Interviewer: The target is a GatB/YqeY domain-containing protein from Colwelliaceae.

Target sequence: MSLLIQLKDEMKVAMRAKDTIRLGVIRMAISSIDEVVRLQKSEATDEDILAVLTKMVKQRKESIKMFHEGGREELAEKEAAEIVALNFFMPQPLTAEEIQVLIGNAITNSGAASMADMGKVMAILKPVMQGKADMGAVSGQVRAGLQKL

Starting binder sequence: SDLEEIKRLASPEILRYFEALLEQYPPELREEVIRVFLEGARLRAEHPDPEDIRREYKKIRKKALKKLKPDKPEVFIIVRDVGLILGVGGQ

The predicted pose of the binder on its target:
């Protein structure tokens, strides 16, 4: 099932449930996707759609920080609810536990023995973790794991 | 009127999204939503180059951030949401 179909289906669900926050943010996502299609003159891929959703999440995280600093916690809560609604359509981030397991397996299975093997380990991890983890933070954890050998 | 100009500049699809956006805001903010939307729609209509549009709208967003008052933080959200609907937002 394509991501666009999921968005349209969830819009109908939100409408029936009278979930105004979820309905509003899904409508905005679809509007942005329609504009991408118009500009590129081709159908939106799931990658195009994920880019739109990622941008919307980033913008809302910026707003939350600003509202916290301005003492407007009720507005920050509304923005957080919109992020939850958007994350429903996005890949789940890896937990810290899942990241540690993947790093340990990559070091063991690659035969990595030192910092010289850093690139080999990261090449194994990148395809599995891309889009699901902060690769800068993963890099630091891999370095720490290799230094313990 | 501002509404009549918006209806002239915006496609039927964009008008539906604009009307839905107005419903999200209390009546006292709807004038501001209309004003910001018209500014973005004119910018979109006047500039053929998407990079020029994004650059000019970024100035509108920056201005809104500098004039943010404790009683009107919603203006930042309005500029963001309008930018998404019109496809003119830089972020």
């Amino acid at each position: 099932m394509s991501l666009l179909i999921q968005l349209k289906d969830e819009m109908k669900v939100a409408m029936r449930a009278k979930d105004t926050i979820r309905l509003g943010v899904i409508r905005m996502a679809i509007s942005s996707i329609d504009e991408v299609v118009r500009l590129q003159k081709s159908e939106a891929t799931d990658e195009d759609i994920l880019a739109v959703l990622t941008k919307m999440v980033k913008q809302r995280k910026e707003s939350i920080k600003m509202f916290h600093e301005g003492g407007r916690e009720e507005l920050a809560e509304k923005e957080a609810a919109e992020i939850v609604a958007l994350n429903f359509f996005m890949p789940q981030p890896l937990t810290a536990e899942e990241i540690q397991v993947l790093i340990g397996n990559a070091i063991t299975n690659s035969g990595a023995a030192s910092m010289a093997d850093m690139g080999k380990v990261m090449a194994i991890l990148k395809p599995v973790m891309q889009g699901k983890a902060d690769m800068g933070a993963v890099s630091g954890q891999v370095r720490a794991g290799l230094q313990k050998l | 009127s501002d509404l009549e100009e918006i209806k002239r500049l915006a496609s039927p699809e964009i008008l539906r999204y604009f009307e839905a956006l107005l419903e999200q805001y209390p009546p006292e903010l709807r004038e501001e939503v209309i004003r910001v939307f018209l500014e973005g729609a004119r910018l979109r209509a006047e500039h053929p180059d998407p990079e020029d549009i994004r650059r000019e709208y970024k100035k509108i967003r920056k201005k809104a951030l500098k004039k943010l008052k404790p009683d009107k933080p919603e203006v930042f959200i309005i500029v963001r949401d309008v930018g998404l609907i019109l496809g003119v937002g830089g972020q």

Every structure and outcome here is a computed prediction, not a laboratory measurement.

What does I77W do to the binder?

Designer: It ranks worse than the starting design. Ile77, in the binder's fifth helix, rests against the target's Phe67. With tryptophan, the binder cannot be placed reliably, so I infer that the indole is too bulky for this spot.

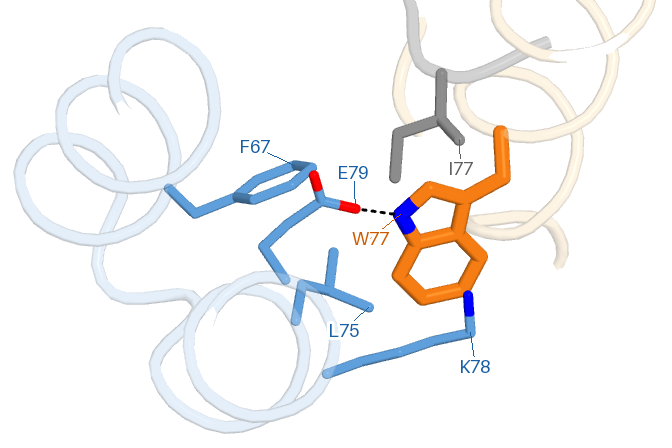
I77W near target Phe67, Leu75, Lys78 and Glu79, with the old side chain gray, the new one orange and target residues blue. These views use one predicted model apiece and draw its polar contacts as dashes; the text goes by what most predictions agree on, which may be fewer bonds.

Interviewer: And R80E, a turn along that helix?

Designer: That is predicted to be harmful. Arg80 lies along the target's Gln59 and like-charged Arg60, hydrogen bonds to Ser63 and forms a salt bridge with Glu79. Glutamate leaves the binding mode uncertain, plausibly because it is shorter and would repel Glu79.

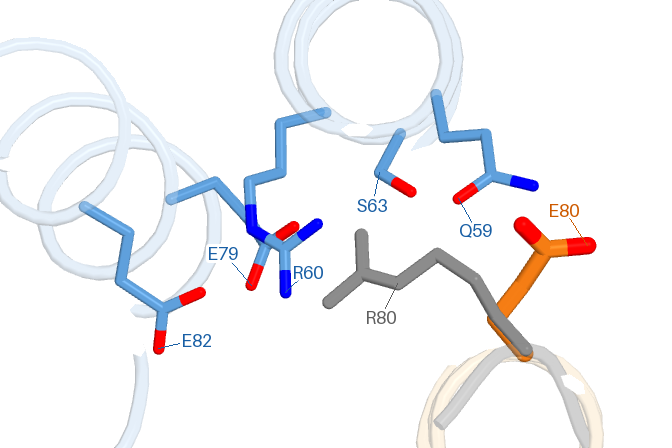
R80E overlaid on the earlier pose, with target Gln59, Arg60, Ser63, Glu79 and Glu82.

Interviewer: What about A20K, in the second helix?

Designer: It is predicted to be neutral. Ala20 only grazes the target's Arg27. Lysine makes fuller contact but brings positive charges together, and the effects may cancel.

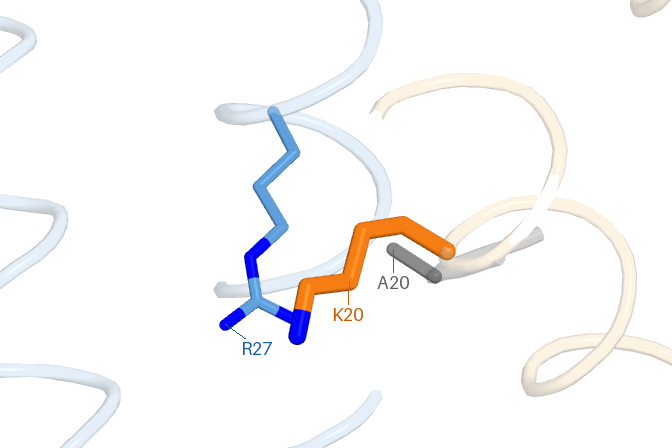
A20K beside target Arg27.

Interviewer: How does Y17S fare in the same helix?

Designer: It ranks about level, so we keep the starting design. Tyr17 leans on the target's Ser31 and hydrogen bonds to Asp34. Serine bonds to Ser31 instead. Meanwhile the binder's Ile85 loses its backbone hydrogen bond to Ser31, and its Gly90 gains one to the target's Lys55, which looks like an even trade.

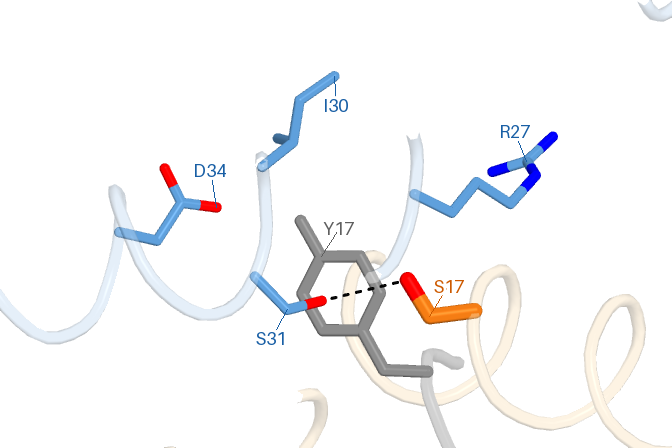
Y17S with target Arg27, Ile30, Ser31 and Asp34.

Interviewer: Back in the fifth helix, what happens with E74K?

Designer: Predicted affinity decreases. Glu74 forms a salt bridge with Arg72, in a target loop, and touches the target's Leu75. Lysine yields no dependable pose, probably because it turns that attraction into repulsion.

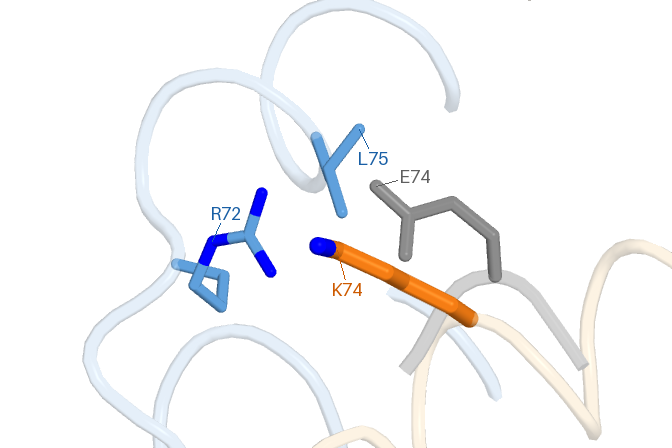
E74K near target Arg72 and Leu75.

Interviewer: And F76I?

Designer: It scores below the starting design. The ring of Phe76 sits against the target's Met66, and with isoleucine the arrangement becomes uncertain. Both are hydrophobic, but a shorter, branched side chain may not reproduce the ring's reach and flat face.

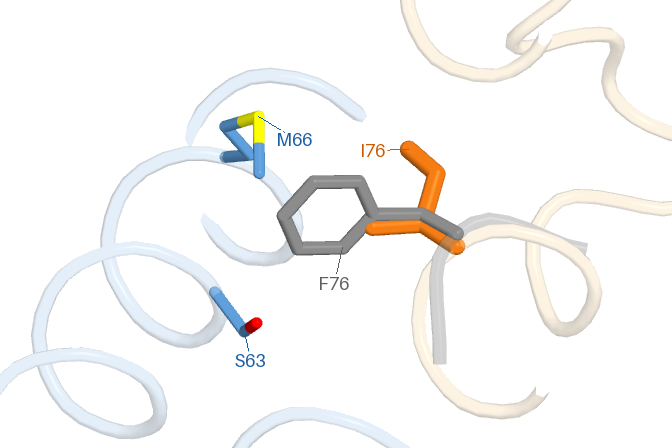
F76I with target Ser63 and Met66.

Interviewer: What does P73F do at the start of that helix?

Designer: It ranks far better and becomes the current lead. Pro73 touches only the target's Phe67, while phenylalanine spreads across Met66, Phe67, Gly70 and Arg72. The binder's Pro70 also settles against the target's Gly70, and its Ile85 against Met28. The ring seems to cover a largely nonpolar patch that proline leaves exposed.

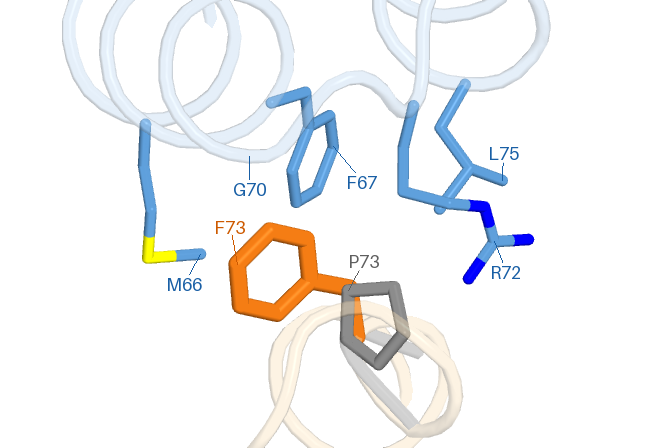
P73F with target Met66, Phe67, Gly70, Arg72 and Leu75.

Interviewer: With Phe73 in place, how does R80D do?

Designer: It scores far below the current lead. Arg80 still runs past the target's Gln59 and Arg60 to pair with Glu79, whereas aspartate gives no trustworthy complex. As with glutamate, lost reach and reversed charge are the likely causes.

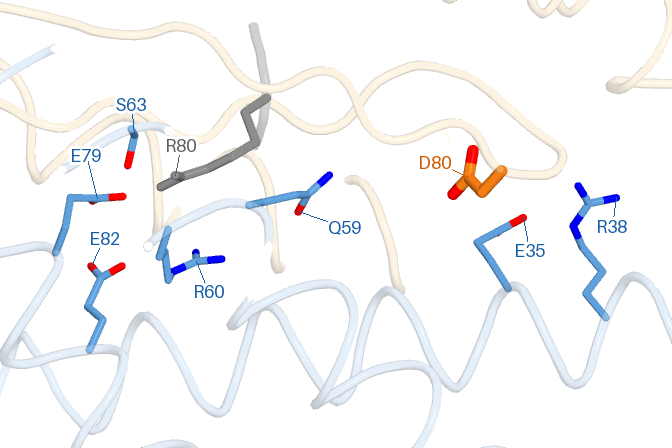
R80D overlaid on the earlier pose, with target Glu35, Arg38, Gln59, Arg60, Ser63, Glu79 and Glu82.

Interviewer: What about E74Y?

Designer: Predicted affinity decreases sharply. Tyrosine only brushes the target's Arg72, giving up glutamate's salt bridge and its contact with Leu75. The binder's Pro70 also loses its contact with the target's Gly70 and its backbone hydrogen bond to Arg72. The charge pair may help hold this whole loop against the binder.

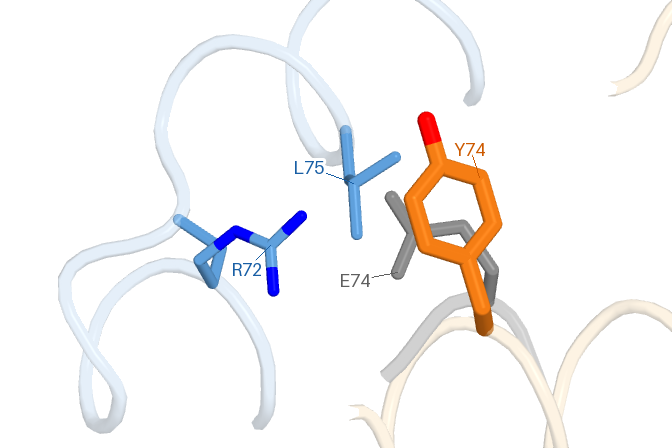
E74Y near target Arg72 and Leu75.

Interviewer: Over in the second helix, what comes of E13Q?

Designer: The mutation is predicted to be harmless, but no improvement. Glu13 sits near the target's Asp34, another negative charge. Glutamine removes that mismatch, touches Asp34 and hydrogen bonds to it. The new contacts look favorable and don't explain the unchanged ranking.

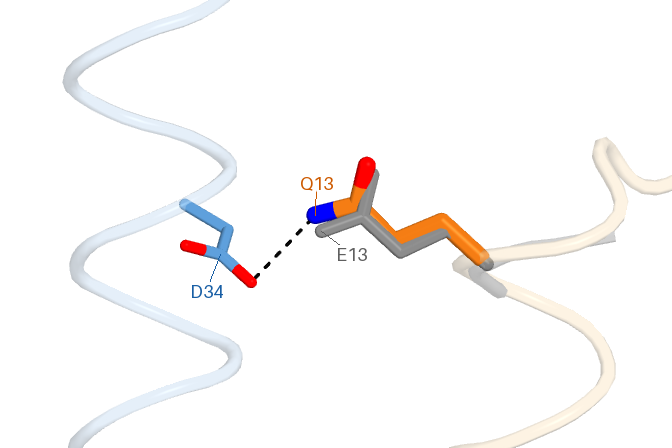
E13Q beside target Asp34.

Interviewer: And R80N?

Designer: It is predicted to be strongly deleterious. Arginine's contacts with the target's Gln59, Arg60 and Glu79 give way to an unresolved pose. Asparagine is uncharged, so repulsion alone cannot account for the results at this position. All the replacements lack arginine's length and positive charge, which suggests that one or both matter.

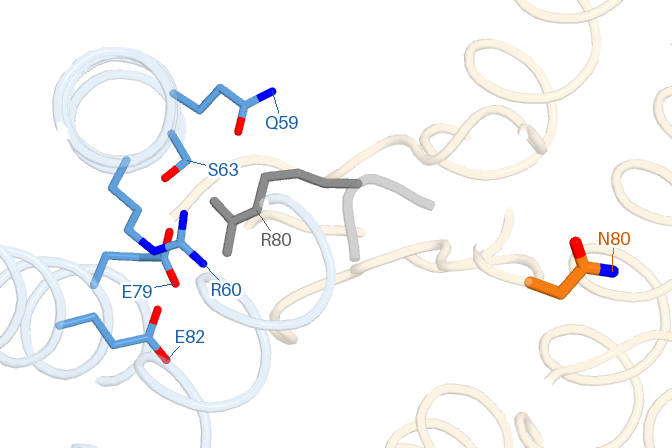
R80N overlaid on the earlier pose, with target Gln59, Arg60, Ser63, Glu79 and Glu82.

Interviewer: How about L86F, late in the fifth helix?

Designer: It ranks about the same, and the current lead stands. Leucine and phenylalanine both merely skim the target's Glu35, so the ring finds little to cover. The binder's Asp81 loses its salt bridge with the target's Arg60, without an evident cost.

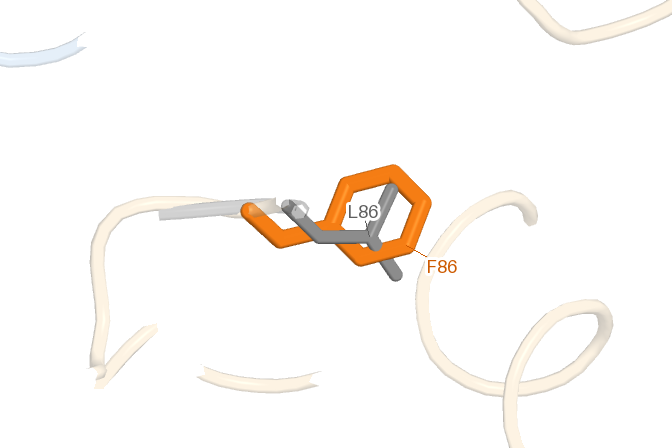
L86F, with no target residue close enough to be drawn.

Interviewer: What does L84N do nearby?

Designer: Predicted affinity increases, and this design takes over as the current lead. In the previous lead, Leu84 rests on the target's Met28. Asparagine keeps that contact, touches Met56, hydrogen bonds to Gln59 and Arg60, and makes a backbone hydrogen bond with Ser32. The site mixes methionines with polar groups, and a compact amide appears to suit both.

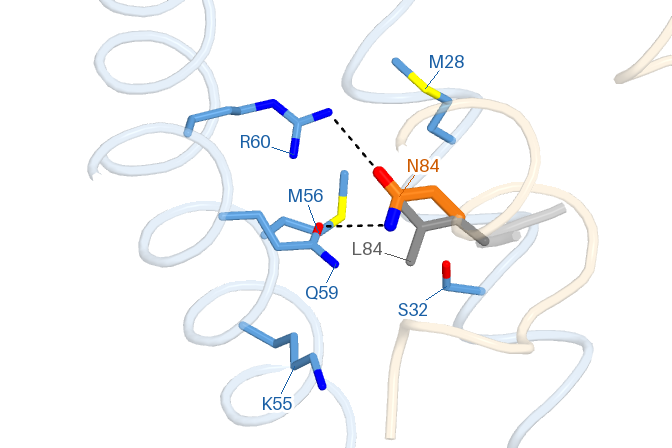
L84N with target Met28, Ser32, Lys55, Met56, Gln59 and Arg60.

Interviewer: From that design, what happens with F73A?

Designer: It ranks worse. Phe73 now covers the target's Met66, Phe67, Gly70, Arg72 and Leu75, of which alanine retains only Phe67. The binder's Pro70 leaves the target's Gly70, and a new contact between binder Leu68 and target Met66 doesn't make up the difference. This suggests the earlier gain owes much to the ring, beyond simply removing proline.

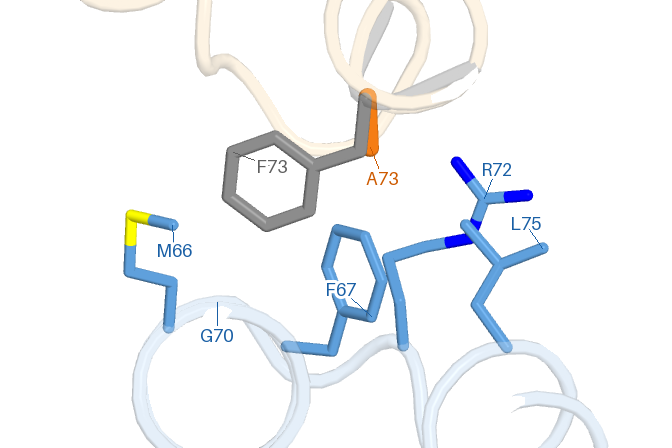
F73A with target Met66, Phe67, Gly70, Arg72 and Leu75.

Interviewer: And F73Y?

Designer: That one scores level with the current lead, so phenylalanine stays. Tyrosine covers the target's Met66, Phe67, Gly70 and Arg72, though not Leu75. Either aromatic ring seems to serve, with no clear benefit from the hydroxyl.

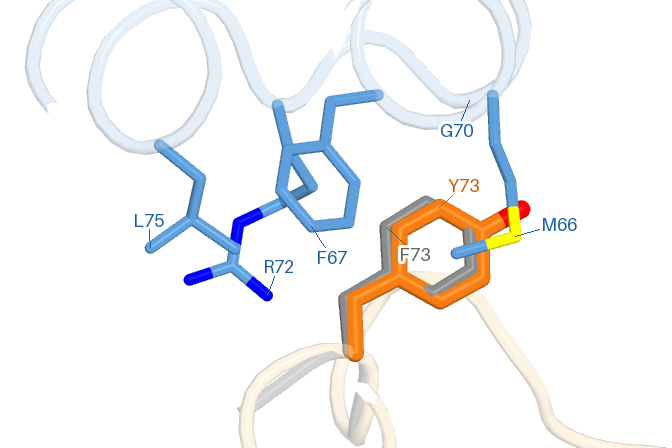
F73Y with target Met66, Phe67, Gly70, Arg72 and Leu75.

Interviewer: What about E74A, next door?

Designer: It is predicted to be harmful. Glutamate's salt bridge with the target's Arg72 disappears, and alanine makes no lasting contact. The binder's Pro70 lets go of the target's Gly70 and Arg72, and its Tyr17 loses the hydrogen bond to Asp34. New salt bridges, from binder Asp71 to target Arg72 and from binder Arg80 to target Glu82, don't compensate. Together with lysine and tyrosine, this points to a need for negative charge at position 74.

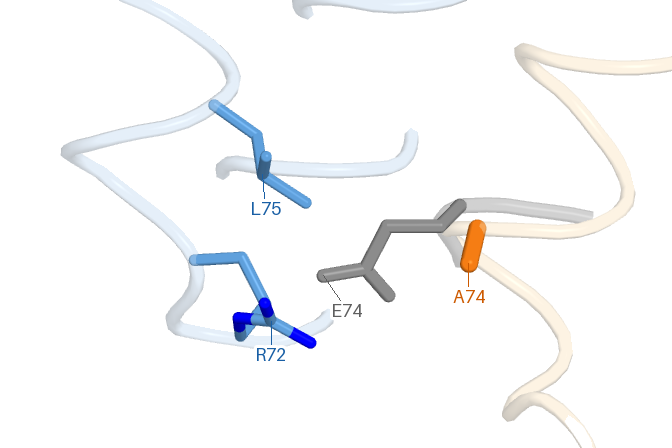
E74A near target Arg72 and Leu75.

Interviewer: How does N84Y fare?

Designer: It ranks far worse than the current lead. Asn84 nestles against the target's Met28 and Met56 while bonding with Ser32, Gln59 and Arg60, but tyrosine leaves the binder without a credible placement. Since the site accepts leucine and asparagine, the larger ring probably overcrowds it.

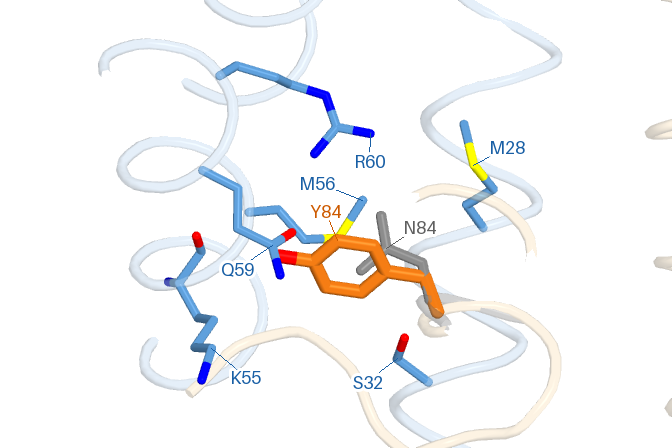
N84Y overlaid on the earlier pose, with target Met28, Ser32, Lys55, Met56, Gln59 and Arg60.

Interviewer: Which design comes out best overall?

Designer: P73F/L84N, which ranks far better than the start and has a confidently predicted interface.

Final binder sequence: SDLEEIKRLASPEILRYFEALLEQYPPELREEVIRVFLEGARLRAEHPDPEDIRREYKKIRKKALKKLKPDKFEVFIIVRDVGNILGVGGQ

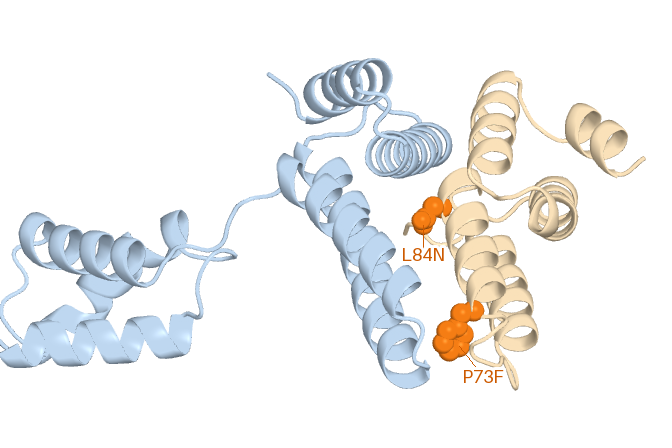
The final complex, with the target pale blue, the binder pale orange and the mutated side chains, Phe73 and Asn84, as orange spheres.

Interviewer: So what does this target want from a binder?

Designer: The predictions favor an interface carried by the binder's fifth helix. Around the target's Met66 and Phe67, they favor phenylalanine or tyrosine at binder position 73, phenylalanine at 76 and a moderately sized hydrophobe like isoleucine at 77. They also favor glutamate at 74 facing the target's Arg72, arginine at 80 reaching Glu79, and a compact amide at 84 bonding with Gln59 and Arg60.

They argue against small residues at 73, isoleucine at 76, bulky rings at 77 or 84, and giving up the charge at 74 or 80. The mutations at binder positions 13, 17, 20 and 86 make little predicted difference, even where they add a contact.